The target is a peptidyl-prolyl cis-trans isomerase.

Target sequence: MAKKGYIQMENGEKIEFDLFPAEAPNTVANFEKLANEGFYNGVTFHRVIPGFVSQGGDPTGTGAGGPGYSIDCETEGNPHKHEEGSLSMAHAGKNTGGSQFFIVHEPQPHLNGVHTVFGKVTSNVAAAKAMKNGDKMEKVEVFEA

Starting binder sequence: MRTVRLENISFPGYGWEYYRLFVGDDRFVIAFEGDTVKAYVGDDELDASADDDRVTFTFDGRTFSFPKDDLNMPPDEEIDITVDN

All structures and binding effects described here are computed, and none has been measured.

The first step makes two substitutions in the binder, F11V and V29L. F11 sits in a loop and packs against the target's F52, Q55, F102, L111 and H115, while V29, on strand 3, rests on the target's H110. The pair comes out far behind in the prediction, with no reliable bound arrangement. Valine is probably too short to fill the largely hydrophobic pocket around F11, although the larger leucine at 29 could contribute. The starting sequence remains the working design.

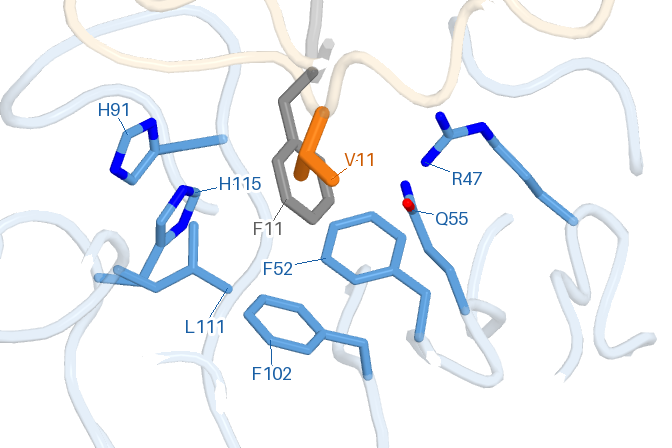
F11V, with the old side chain in gray, the new one in orange and target residues, including F52, F102, L111 and H115, in blue. Only one of the repeated predictions is pictured each time, with dashes for its possible hydrogen bonds; the description keeps to bonds found in a majority of the models.

Next come Y18W and R20E, both on the binder's strand 2. Y18 lies against the target's H110 and L111, and R20 hydrogen-bonds to the backbone of its P50. Together they are predicted to diminish binding sharply, and the model cannot place the binder with confidence. Tryptophan may be too bulky, and glutamate cannot donate a hydrogen bond to a backbone carbonyl. Either could be responsible, and neither is kept.

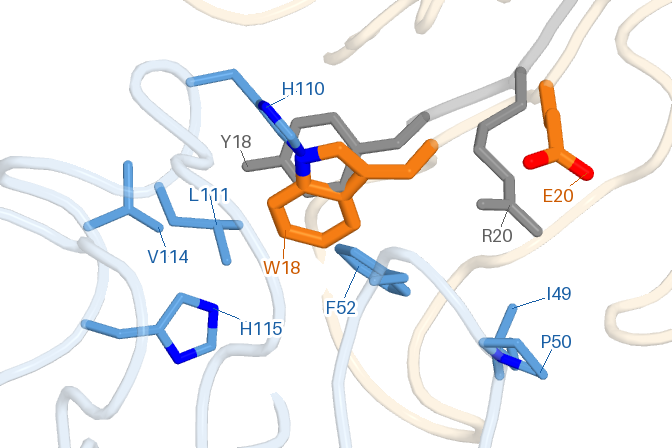
Y18W and R20E, with target residues including P50, H110 and L111.

The third step tries F11H alone, replacing the binder ring that sits among the target's F52, F102 and L111. This is a much poorer predicted binder, again without a dependable pose. Histidine is flat and aromatic but smaller and more polar, so the pocket seems to need a sizable nonpolar surface as well as a ring. F11 stays.

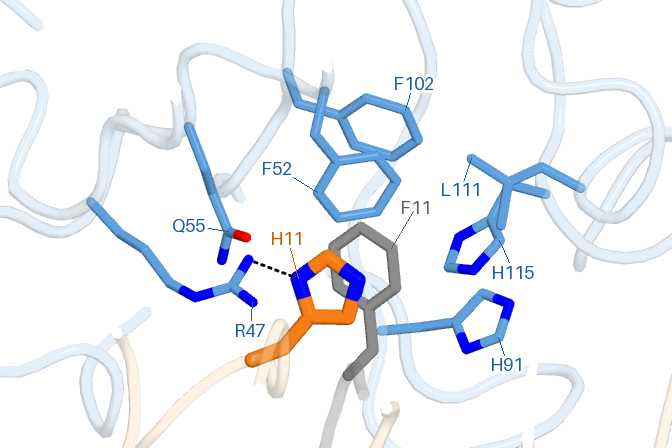
F11H, with target residues including F52, Q55, F102 and L111.

The binder's I9Y and D76L are tried together. I9, in the same loop as F11, packs on the target's I49 and F52 and makes a backbone hydrogen bond to R47. D76, on strand 8, forms a salt bridge with that same arginine. The modelled interaction gets far weaker, and no trustworthy complex emerges. Leucine cannot supply the salt bridge and tyrosine may crowd the space at 9, but the two effects cannot be separated. Both are dropped.

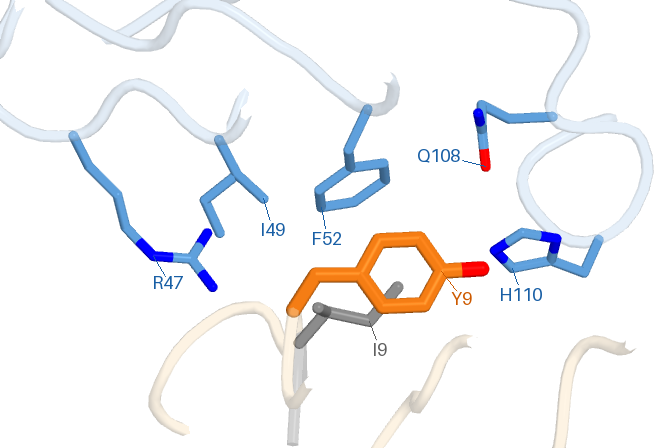
I9Y, with target residues including R47, I49 and F52.

The fifth step combines R27T, D70A and E78T. The binder's R27, on strand 3, forms a salt bridge with the target's E106, whereas D70 and E78 have no lasting contact with the target. Predicted binding is about the same. None of the new residues engages the target steadily, which suggests that the salt bridge is dispensable in this design, unless the other substitutions offset its loss. The working design is unchanged.

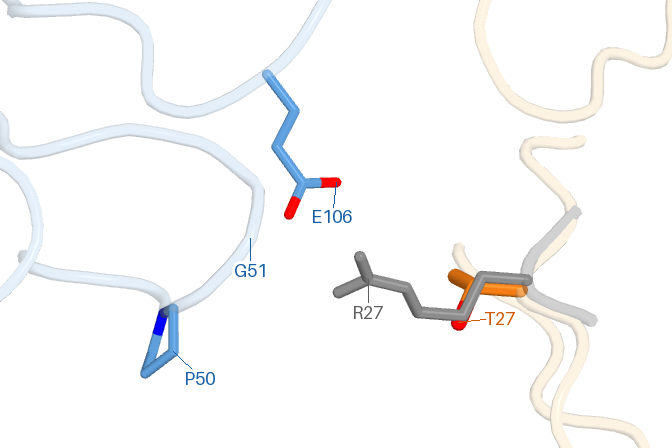
R27T, with the target's P50, G51 and E106.

Y14D replaces a binder loop residue that only grazes the target's A92 and G93. It is predicted to boost binding. The aspartate hydrogen-bonds to the target's H91 and H115, so a short polar side chain apparently finds partners that the large ring does not use. Y14D enters the working design.

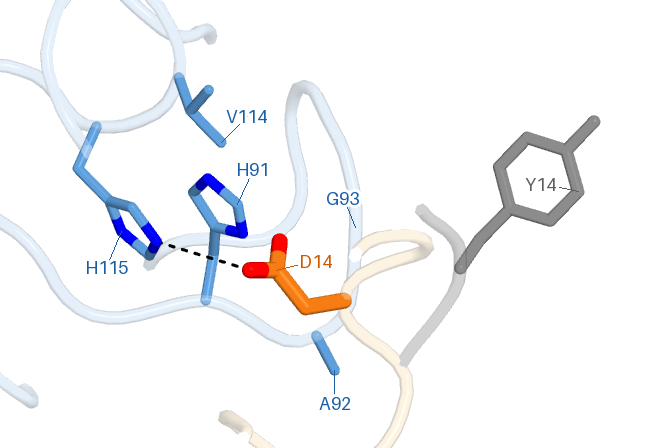
Y14D, with the target's H91, A92, G93, V114 and H115.

The next step makes F11L, Y18L and R20E. The binder's F11 occupies its pocket, Y18 packs on the target's H110 and L111, and R20 now hydrogen-bonds to the backbone of both P50 and G51. The set is predicted to destabilize the complex severely, leaving no credible pose. Leucine is hydrophobic but may not match the reach and flat face of F11. With another ring removed and a charge reversed as well, the cause is uncertain, and all three are discarded.

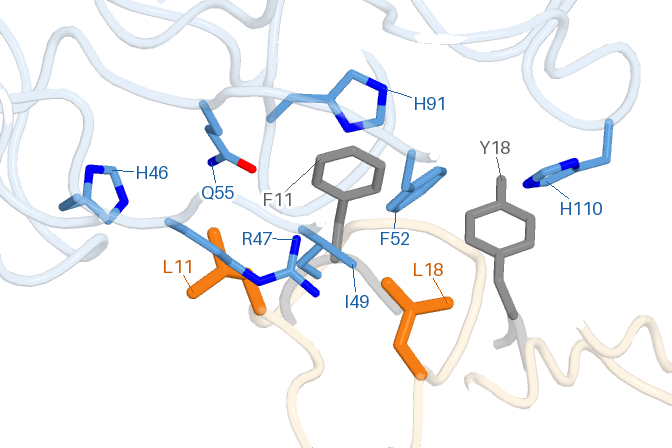
F11L and Y18L, with target residues including F52, Q55, H91 and H110.

R20Q changes only the binder arginine that bonds to the target's backbone at P50 and G51. It comes out ahead in the prediction and is kept. Glutamine retains the bond to P50, and other contacts shift. The binder's P12 now packs on the target's A92 and makes a backbone hydrogen bond with G93, while D14 gains contact with V114. The binder loses the I9 hydrogen bond to R47, along with the packing of F11 on Q55 and W16 on V114. A shorter, neutral donor may let the loop around P12 settle more favorably.

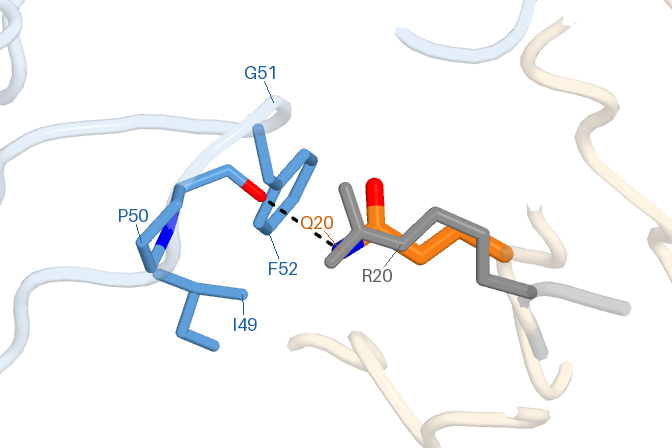
R20Q, with the target's I49, P50, G51 and F52.

The ninth step is D43M, at a binder loop position that touches the target's P107. The modelled interaction is essentially unchanged. Methionine reaches the target's K81 and P109 as well as P107, but these contacts may be too peripheral to repay the cost of ordering a flexible side chain. D43 is retained.

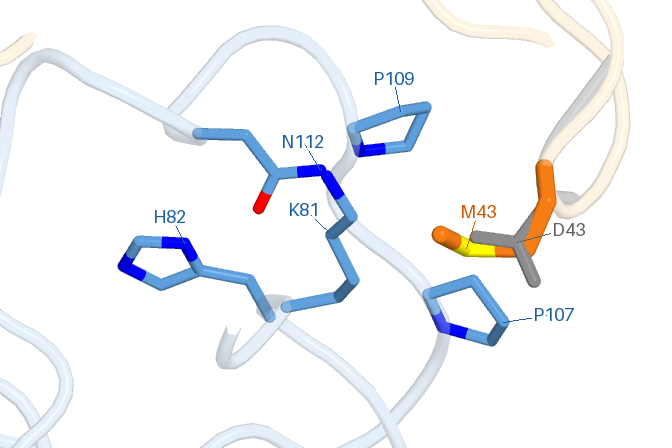
D43M, with target residues including K81, P107 and P109.

R27V returns to a binder position whose contacts have changed. In the current working design, R27 hydrogen-bonds to the target's Q108 and to the backbone of G51 and P107, and also packs on G51. The substitution gives a far poorer predicted binder and is rejected. Valine makes no steady contact, and P12 loses its hold on the target's A92 and G93, although the I9 bond to R47 returns. Similarly sized threonine was tolerated earlier, when the arginine offered only a salt bridge, so R27 probably matters more now that it anchors a hydrogen-bond network.

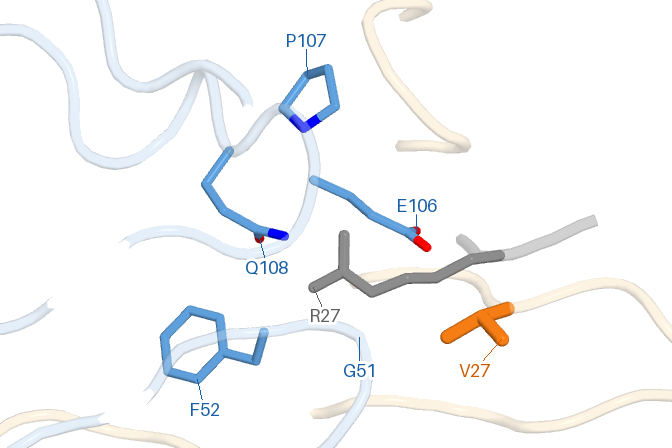
R27V, with the target's G51, F52, E106, P107 and Q108.

E7Q and D35N each turn a binder acid into its amide. E7, on strand 1, just brushes the target's I49, and D35 lies in a loop with no steady target contact. The modelled interaction gets stronger, and both are carried forward. Q7 still only brushes I49 and N35 stays clear, while the binder's D76 gains packing on I49 and D43 loses it on P107. These contacts do not readily explain the gain, though reduced negative charge might play a part.

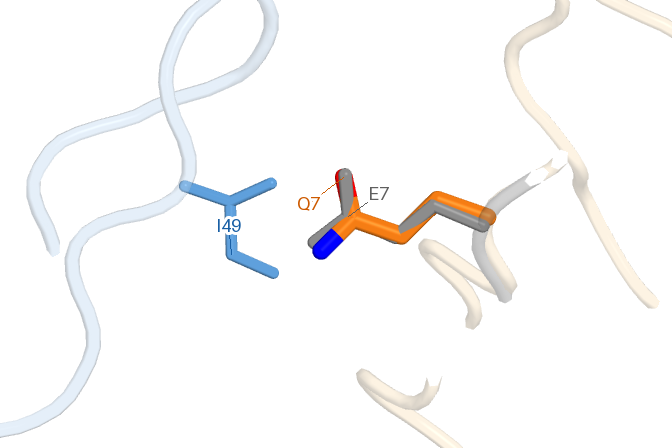
E7Q, with the target's I49.

Q20R restores the original binder residue in place of the glutamine that bonds to the target's P50 backbone. It comes out far behind in the prediction. Arginine reaches both P50 and G51, the I9 bond to R47 and the F11 contact with Q55 return, and the binder's G13 gains a backbone bond with G93. However, P12 leaves the target's A92, and D14 stops packing on V114 and H115. This largely mirrors R20Q and supports the idea that the seating of this loop matters more than an extra hydrogen bond at 20. Glutamine stays.

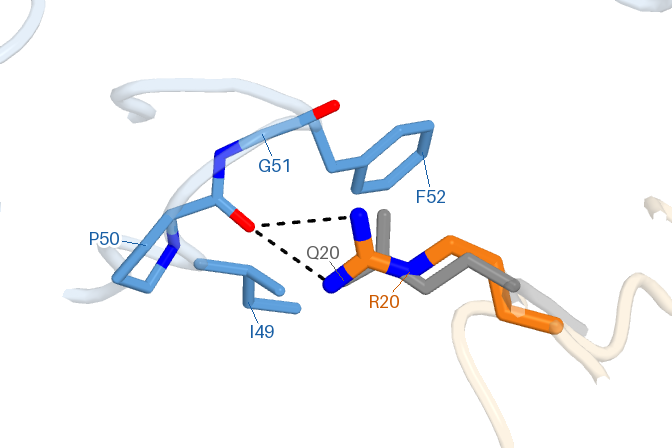
Q20R, with the target's I49, P50, G51 and F52.

The following step brings together W16F, Y18S and D80E. On the binder's strand 2, W16 has no steady target contact and Y18 packs on the target's H110 and L111. D80, on strand 8, makes no lasting contact. The combination is predicted to stabilize the complex and is adopted. F16 now packs on the target's H110 and V114, S18 hardly reaches H110, and E80 remains uninvolved. Shrinking 18 may make room for a ring at 16 to take over this patch, though no substitution is tested alone. A ring at 18 is evidently not essential in this setting.

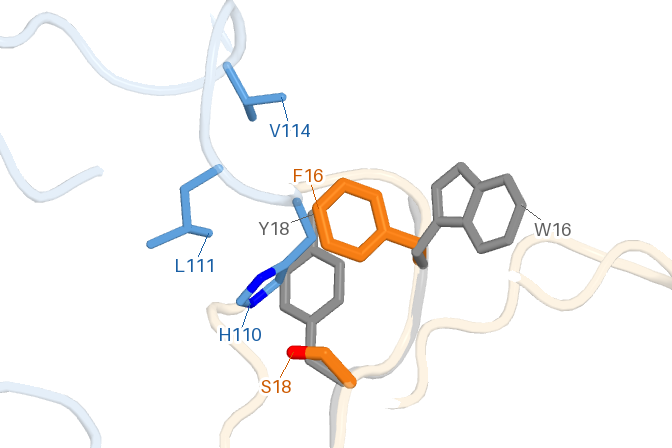
Y18S and W16F, with the target's H110, L111 and V114.

I79T alters a residue on the binder's strand 8 that has no persistent contact with the target. Predicted binding hardly moves. Threonine also stays out of the interface, which probably explains the result, although the binder's D43 regains contact with the target's P107. The working design keeps I79.

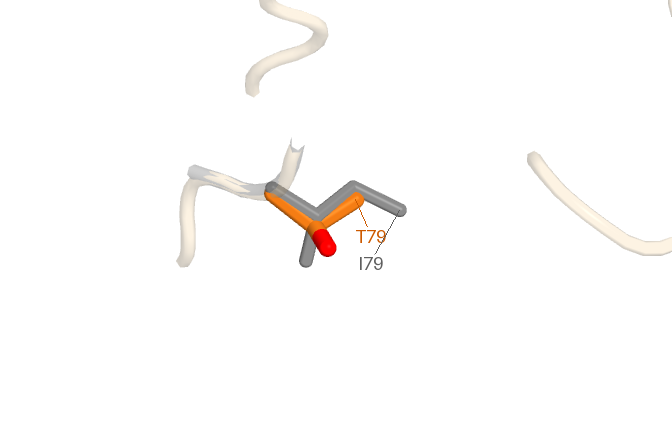
I79T, with no target residue close enough to be drawn.

S18Q, R27K and D76N are then made together in the binder. S18 skims the target's H110, R27 holds its network with G51, P107 and Q108 while packing on E106, and D76 packs on R47 and I49 and forms a salt bridge with R47. The set is predicted to diminish binding and is not kept. Q18 packs on the target's F52 and H110 and hydrogen-bonds to H110. K27 keeps the G51 bond and forms a salt bridge with E106 but loses P107 and Q108, and N76 makes only a hydrogen bond to R47. The binder's I9 and F11 regain contacts, while P12 loses A92 and D14 loses V114 and its bond to H115. These losses plausibly outweigh the gains, but no single substitution can be blamed.

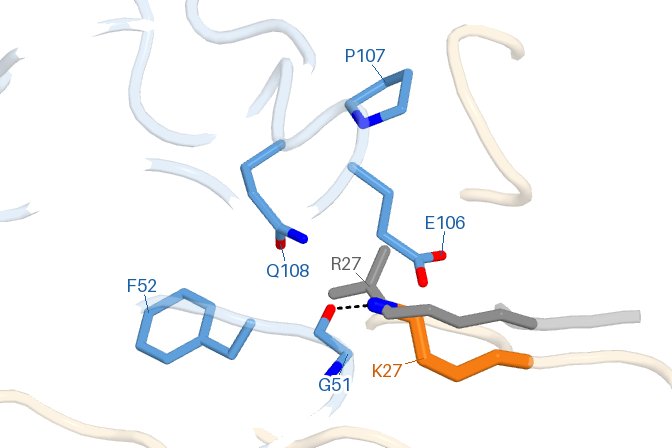
R27K, with the target's G51, F52, E106, P107 and Q108.

Another step combines D14N, F32I and P75K. The binder's D14 packs on the target's V114 and H115 and hydrogen-bonds to H115, while F32 on strand 3 and P75 in a loop have no steady target contact. The result is a better predicted binder, and all three are kept. N14 preserves the V114 packing and the H115 bond, so this position seems not to need a charge. I32 stays off the target, and K75 packs on the target's R47 despite their like charges. The contacts leave the source of the gain unclear.

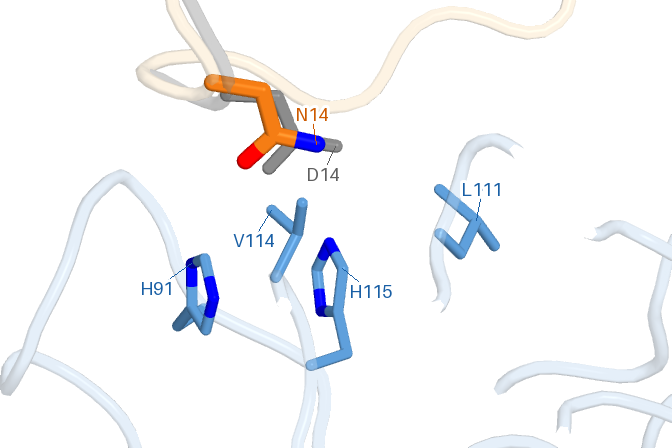
D14N, with the target's H91, L111, V114 and H115.

This working design is the best overall, far ahead of the start in predicted binding and with a confidently modelled interface. It carries E7Q, Y14N, W16F, Y18S, R20Q, F32I, D35N, P75K and D80E.

Final binder sequence: MRTVRLQNISFPGNGFESYQLFVGDDRFVIAIEGNTVKAYVGDDELDASADDDRVTFTFDGRTFSFPKDDLNMPKDEEIEITVDN

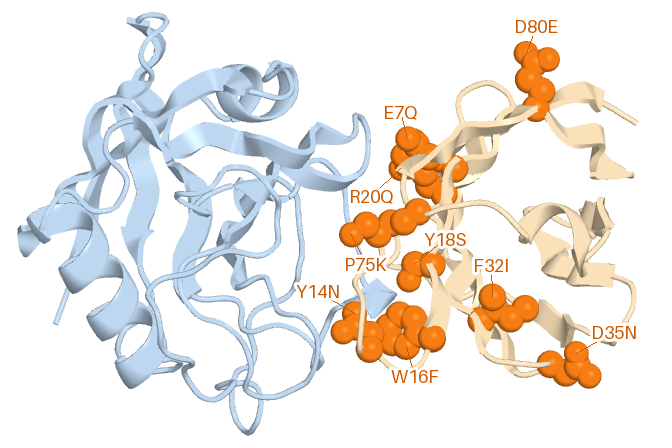
The final complex, with the target in pale blue, the binder in pale orange and side chains that differ from the start as orange spheres.

The predictions favor a binder with phenylalanine at 11, set against the target's F52, F102, L111 and H115. Around it, they favor a short polar residue at 14 that bonds to H115, and phenylalanine at 16 on H110 and V114, paired with a small residue at 18. Glutamine is preferred at 20 for the P50 backbone and, in that setting, arginine at 27 for G51, P107 and Q108. The best design also keeps D76 paired with the target's R47, I9 on F52, P12 on A92, and V29 and Y40 on H110, though none of these is tested alone.

The predictions argue against histidine at 11, a return to arginine at 20, and valine at 27 once the arginine's network has formed. Aliphatic residues at 11, glutamate at 20 and loss of the acid at 76 are also suspect, though each appears only alongside other substitutions. Extra contacts at the edge, as at 43, bring no clear predicted benefit, and substitutions that pull the binder's P12 away from the target's A92 consistently come out behind in the prediction.